Engineering a nanobody against a hydrogenase maturation protease

A glutamate near the C-terminus of the target, a hydrogenase maturation protease from a Gammaproteobacteria bacterium, placed a negative charge between a small hydrophobic patch and a lysine. The binder was a 115-residue nanobody modelled against this largely helical site. All structures and binding changes described here were computed, and none was measured.

Target sequence: MKRVICLGSYQGNDVVAWRLADALQRGAEQRGDFEVLRCASPAQMLSLCAGTTALIVIDATPDLPPGCVRRVSEAELAGRPDCYPGCSSHGVDLLTALGVARALGDLPTRFAILGLGVGDGEPEQLVRHSLPAVLAELEKI

Starting nanobody: EVQLVESGGGLVQTGDSLRLSCAASGSLSGIISMAWFRQAPGKQRELVARVISDGDINYADFAKVRFTISRDTAKQTVYLQMSSLRPEDTAVYYCAVLDVDGRYWGQGTQVTVSS

Co-folded model of the target and the binder:
Amino acid sequence: MKRVICLGSYQGNDVVAWRLADALQRGAEQRGDFEVLRCASPAQMLSLCAGTTALIVIDATPDLPPGCVRRVSEAELAGRPDCYPGCSSHGVDLLTALGVARALGDLPTRFAILGLGVGDGEPEQLVRHSLPAVLAELEKI
Amino acid sequence: EVQLVESGGGLVQTGDSLRLSCAASGSLSGIISMAWFRQAPGKQRELVARVISDGDINYADFAKVRFTISRDTAKQTVYLQMSSLRPEDTAVYYCAVLDVDGRYWGQGTQVTVSS
């Protein structure tokens, strides 16, 4: 089973990640080949990683253009600031959670982190621009 | 109302080649991938090959050498060139399209490879 974990909330810049989860959830019910989970923190994500053949983690990343989707390496996460005022950042906390999940054997070998560009713009428009790229990554993984 | 029409199946001999085609029509918002799956009697449906909108192609291990997937984006058509066919390739072959709005399946075309 493929799984998508969207790190976010219904507030602030993280809202785009959970609005994207809403759009993915609608498609998953019709397609049936992946599941979508929402997660408010990397710490909560630890309980959601196990039992999959493929895993994508989606996280808001303010250093990408709004609506852009790109694979992010763990090395790139290590170079990011932990926190910006007025936006969500999970960088170091995400790295820590991934390290723990890996040590427990809970990360599948088919694993990717997708950065979702946030910033100025309507969440629904950003989701519309990002959804095709996320679906393509789900097909690849 | 999306329709996928497969063609090109049939009865052939071991070692023969076949070319399957699948034309997609209807209201597609944005094709993400086009793929071929197959289902042999008593087995589960399995991926044969997939082409993704960015050009990436995935093949199942059994298909990597003998089968080639390609597409004609202008005609919304995907092809599967099958070479060196074996009896174990006998199956119903299904076209699948992933669009932004959903995943769609064709009715299937039978390929039978005799010894």

Residues are numbered sequentially along each chain, not by an antibody scheme. The glutamate, target Glu139, initially met binder Ser33 in CDR1, Arg50 and Ile52 in CDR2, and Leu98 and Arg103 in CDR3. Binder Ile32 covered target Pro132, Leu135 and Ala136, while binder Asp54 and Asp56 paired with target Lys140. Each trial modified the best design so far, called the working design.

Trial 1. I52F+L98F enlarged binder Ile52, which lay against target Ala136, Glu139 and Lys140, and binder Leu98, which touched target Arg31 and Glu139. Scoring suggested far poorer binding, and the pair was discarded. No reliable complex emerged, possibly because the rings were too bulky for the space around Glu139.

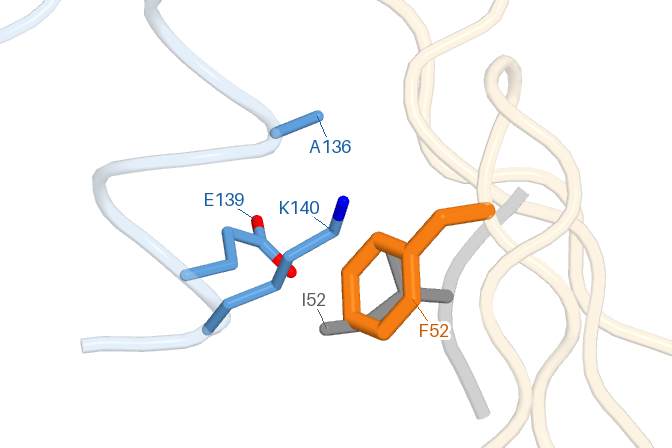
I52F beside target Ala136, Glu139 and Lys140, with the old side chain gray, the new one orange and target residues blue. The close-ups each come from a single predicted structure, whose polar contacts are dashed; a bond that most other predictions lack is treated as absent in the text.

Trial 2. S33D replaced the binder serine that hydrogen-bonded to target Glu139. The predicted effect was much weaker binding, so serine stayed. The variant could not be placed with confidence, probably because a hydrogen-bond donor had become a carboxylate facing another carboxylate.

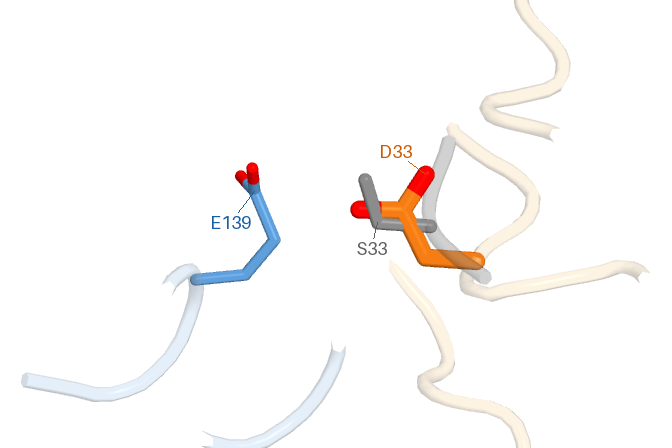
S33D beside target Glu139.

Trial 3. D56E+G102P lengthened binder Asp56, salt-bridged to target Lys140, and replaced binder Gly102, which grazed target Arg31. Predicted engagement fell far below that of the working design, and neither substitution was kept. The binding geometry became uncertain. Proline may have distorted CDR3, but its effect was not isolated.

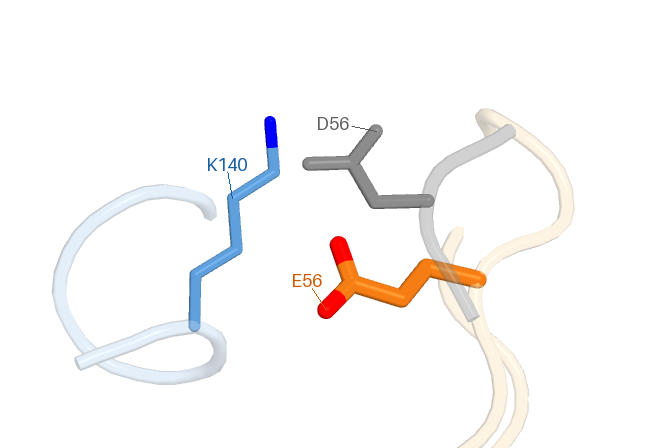
D56E beside target Lys140.

Trial 4. D54L+D99G removed two binder acids: Asp54, paired with target Lys140, and Asp99, which had no steady target partner. In the calculations, the pair hurt binding severely and was dropped. No dependable pose remained, perhaps owing to the lost salt bridge or a more flexible CDR3.

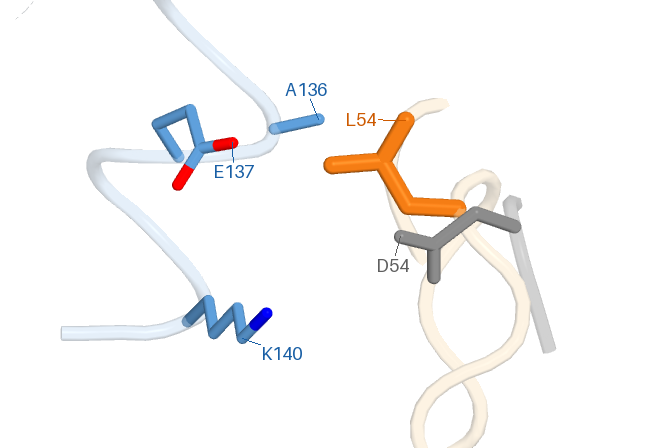
D54L beside target Ala136, Glu137 and Lys140.

Trial 5. D56I+R103I replaced binder Asp56, which paired with target Lys140, and binder Arg103, which rested on target Arg31 and formed salt bridges with target Asp33 and Glu139. Scoring suggested much poorer binding, and both were rejected. The complex was poorly defined, plausibly because isoleucine could replace none of those ion pairs.

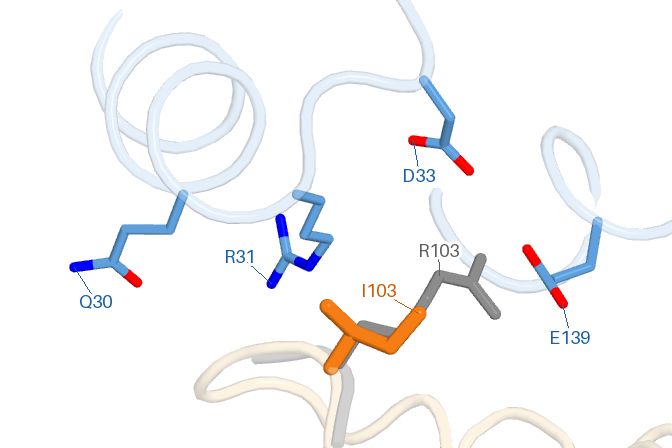
R103I laid onto the working design's pose, with target Gln30, Arg31, Asp33 and Glu139.

Trial 6. D56Y put an aromatic ring in place of the binder aspartate paired with target Lys140. The predicted effect was stronger binding, and this became the working design. Tyr56 lay against Lys140 without a salt bridge, while binder Arg50 came near the like charge of target Lys2. The ring probably suited the hydrocarbon stem of Lys140, whose charge still had binder Asp54 as a partner.

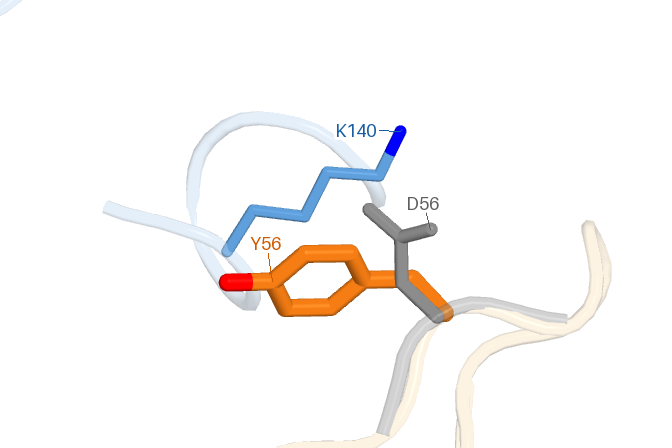
D56Y beside target Lys140.

Trial 7. R50H+Y56W changed binder Arg50, which held both the carboxylate and backbone of target Glu139, and the tyrosine on target Lys140. Computed engagement was greatly reduced, so the working design stood. No trustworthy pose was found. Histidine probably lacked arginine's reach and charge, although tryptophan's bulk may also have mattered.

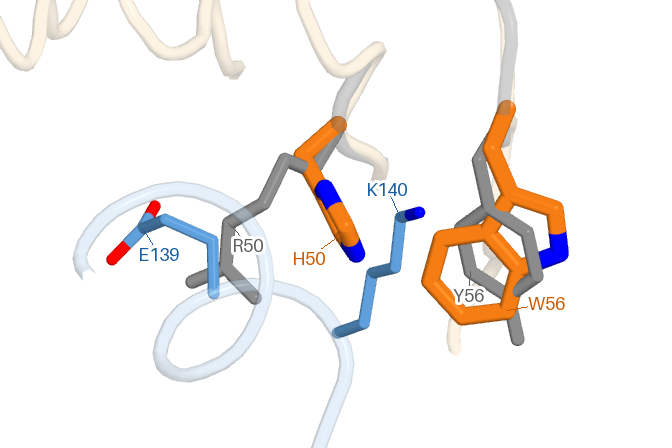
R50H+Y56W laid onto the working design's pose, with target Glu139 and Lys140.

Trial 8. I52V+V100S shortened binder Ile52, which touched target Ala136, Glu139 and Lys140, and replaced binder Val100, which contacted target Pro132 and made a backbone hydrogen bond to target Arg31. The pair helped predicted binding and was carried forward. Val52 kept Ala136 and Lys140 but withdrew from Glu139, while Ser100 only brushed target Leu131, Pro132 and Leu135. Less crowding near the glutamate was one possible reason, but this trial did not separate the substitutions.

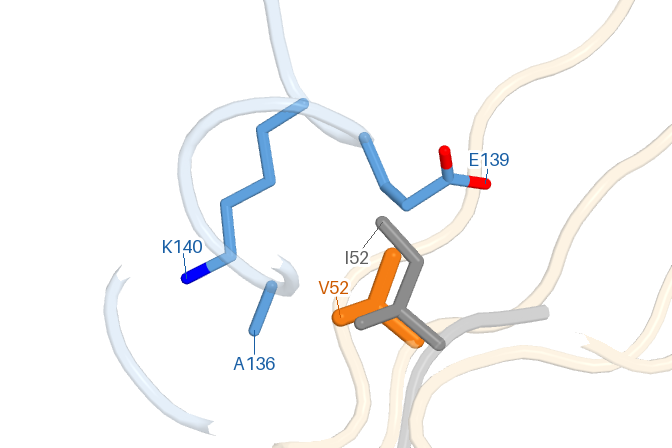
I52V beside target Ala136, Glu139 and Lys140.

Trial 9. Y56D+S100V reverted binder Tyr56, on target Lys140, and binder Ser100, at the edge of the hydrophobic patch. Scoring suggested poorer binding, and neither reversion was kept. Val100 packed against target Pro132 and Leu135, while Asp56 touched Lys140 without regaining its salt bridge. Losing the ring may have outweighed the added packing.

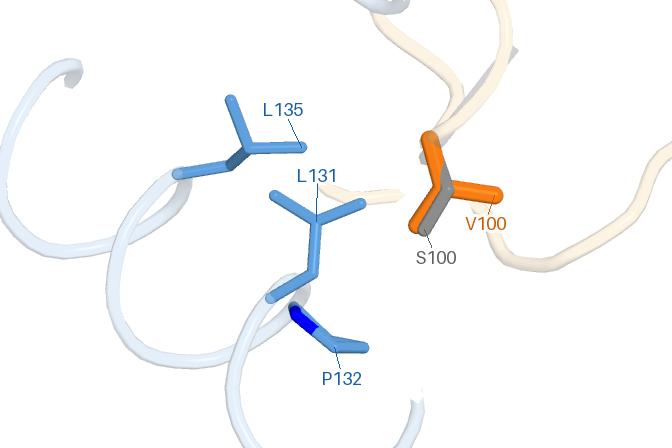
S100V beside target Leu131, Pro132 and Leu135.

Trial 10. V52I alone added a carbon back to binder Val52, which sat on target Ala136 and Lys140. The expected effect was weaker binding, so valine stayed. Ile52 contacted target Glu139 and Lys140 but no longer packed against Ala136. This single substitution suggested that the smaller side chain fitted better.

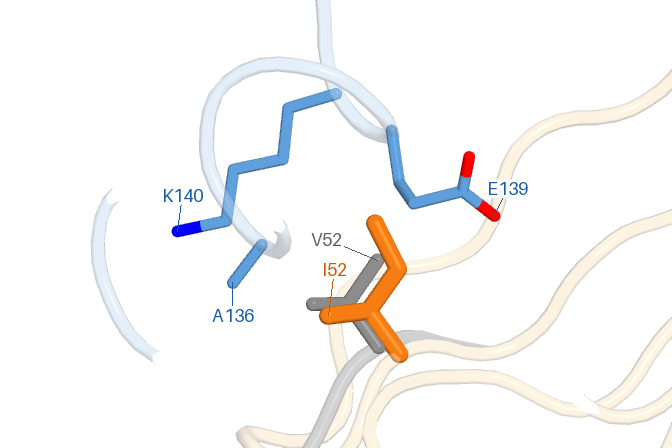
V52I beside target Ala136, Glu139 and Lys140.

Trial 11. S53V+Y56D altered binder Ser53, which skimmed target Ala136, and binder Tyr56, on target Lys140. Modelled engagement dropped sharply, and the pair was set aside. Both new residues kept the same partners, so the contacts did not explain the size of the loss, although its direction agreed with trial 6.

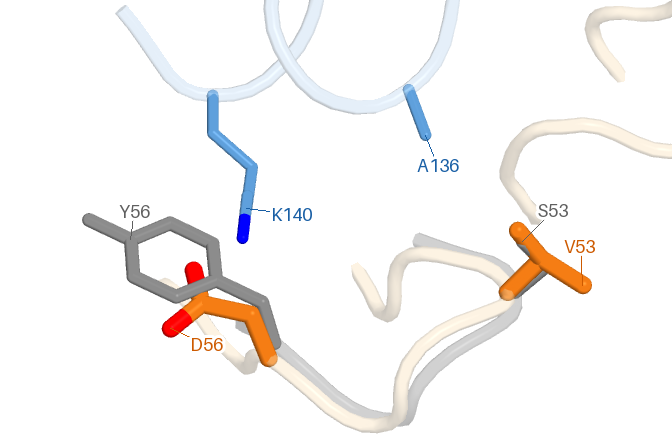
S53V+Y56D beside target Ala136 and Lys140.

Trial 12. Y56Q+D99S replaced the binder ring on target Lys140 and binder Asp99, now lightly touching target Leu135. The pair was computed to hurt binding greatly and was discarded. No clear pose emerged. Lost aromatic packing was a plausible cause, though D99S could have contributed.

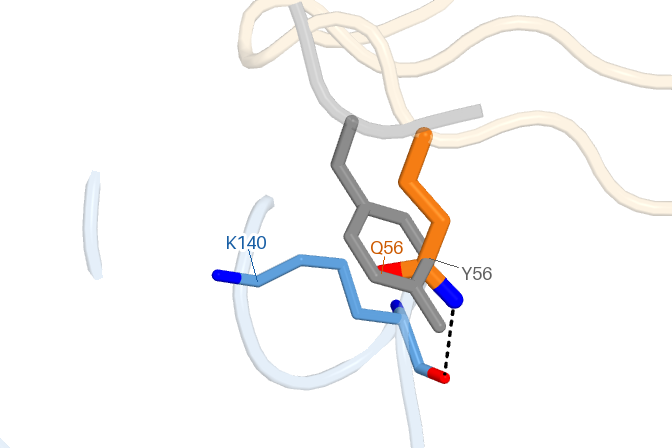
Y56Q beside target Lys140.

Trial 13. L98F alone enlarged the binder leucine lying against target Arg31 and Glu139. Scoring suggested far poorer binding, so leucine was retained. As in trial 1, the nanobody had no reliable placement, suggesting that this position had little room for a ring.

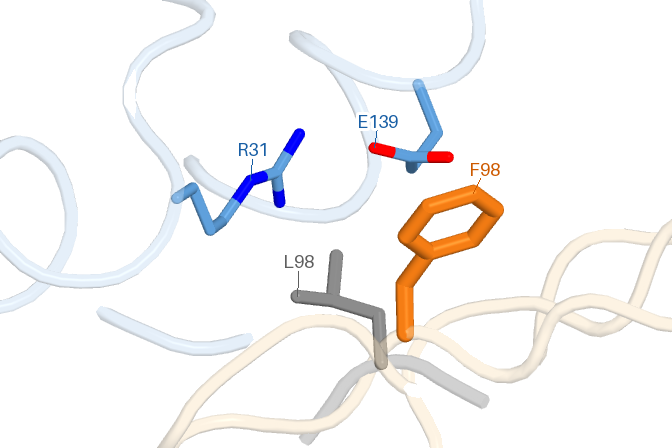
L98F beside target Arg31 and Glu139.

Trial 14. R50K+L98I exchanged binder Arg50, bonded to target Glu139, and binder Leu98, against target Arg31 and Glu139. The predicted effect was stronger binding, and both entered the working design. Lys50, close to target Lys2, kept the salt bridge and the hydrogen bond to the Glu139 backbone but no longer packed there. Ile98 kept leucine's partners, while binder Arg103 lost its bridge to Glu139. Similar chemistry in different shapes may have fitted better, but neither substitution could be credited alone.

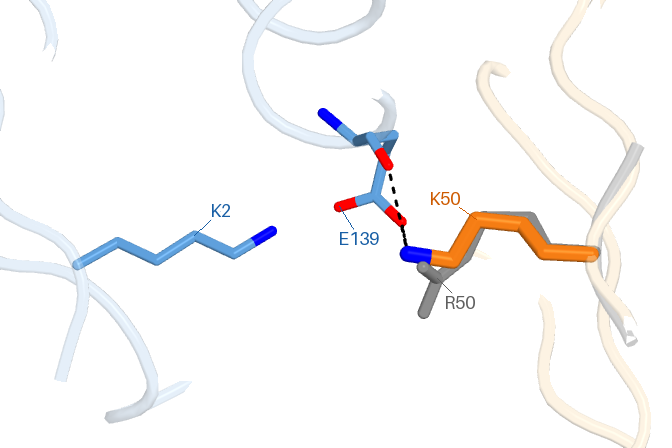
R50K beside target Lys2 and Glu139.

Trial 15. V52I+D99G changed binder Val52, on target Ala136 and Lys140, and binder Asp99, in marginal contact with target Leu135. Predicted engagement was reduced, and the working design stood. Ile52 added contact with target Glu139, binder Ser33 lost its packing there, and Gly99 remained peripheral. This again suggested crowding at the glutamate, although glycine may have played a part.

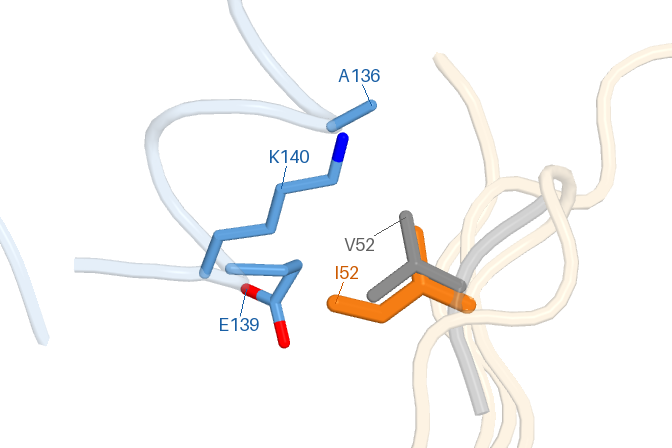
V52I beside target Ala136, Glu139 and Lys140.

The best design came from trial 14. It carried R50K+I52V+D56Y+L98I+V100S, had a confidently modelled interface, and was predicted to bind far better than the starting nanobody.

Final nanobody: EVQLVESGGGLVQTGDSLRLSCAASGSLSGIISMAWFRQAPGKQRELVAKVVSDGYINYADFAKVRFTISRDTAKQTVYLQMSSLRPEDTAVYYCAVIDSDGRYWGQGTQVTVSS

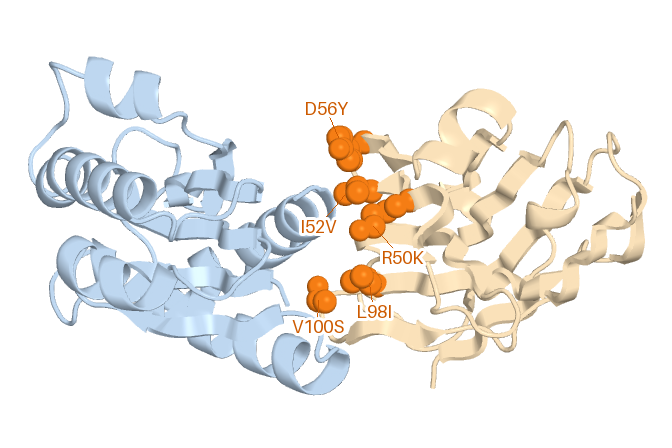
The final complex, with the target pale blue, the binder pale orange and side chains that differ from the start as orange spheres.

The predictions favored surrounding target Glu139 with a small hydrogen-bond donor at binder position 33, a long cation at 50 and a branched aliphatic side chain at 98. At target Lys140, they favored binder Tyr56 over aspartate and Val52 over isoleucine, with binder Asp54 supplying the countercharge. Binder Ile32 on the hydrophobic patch and binder Arg103, paired with target Asp33, completed the interface, although the contributions of positions 32, 54 and 103 were never isolated. The clearest things to avoid were an acid at binder position 33, a phenyl ring at 98 and extra bulk at 52, all beside the target's central glutamate.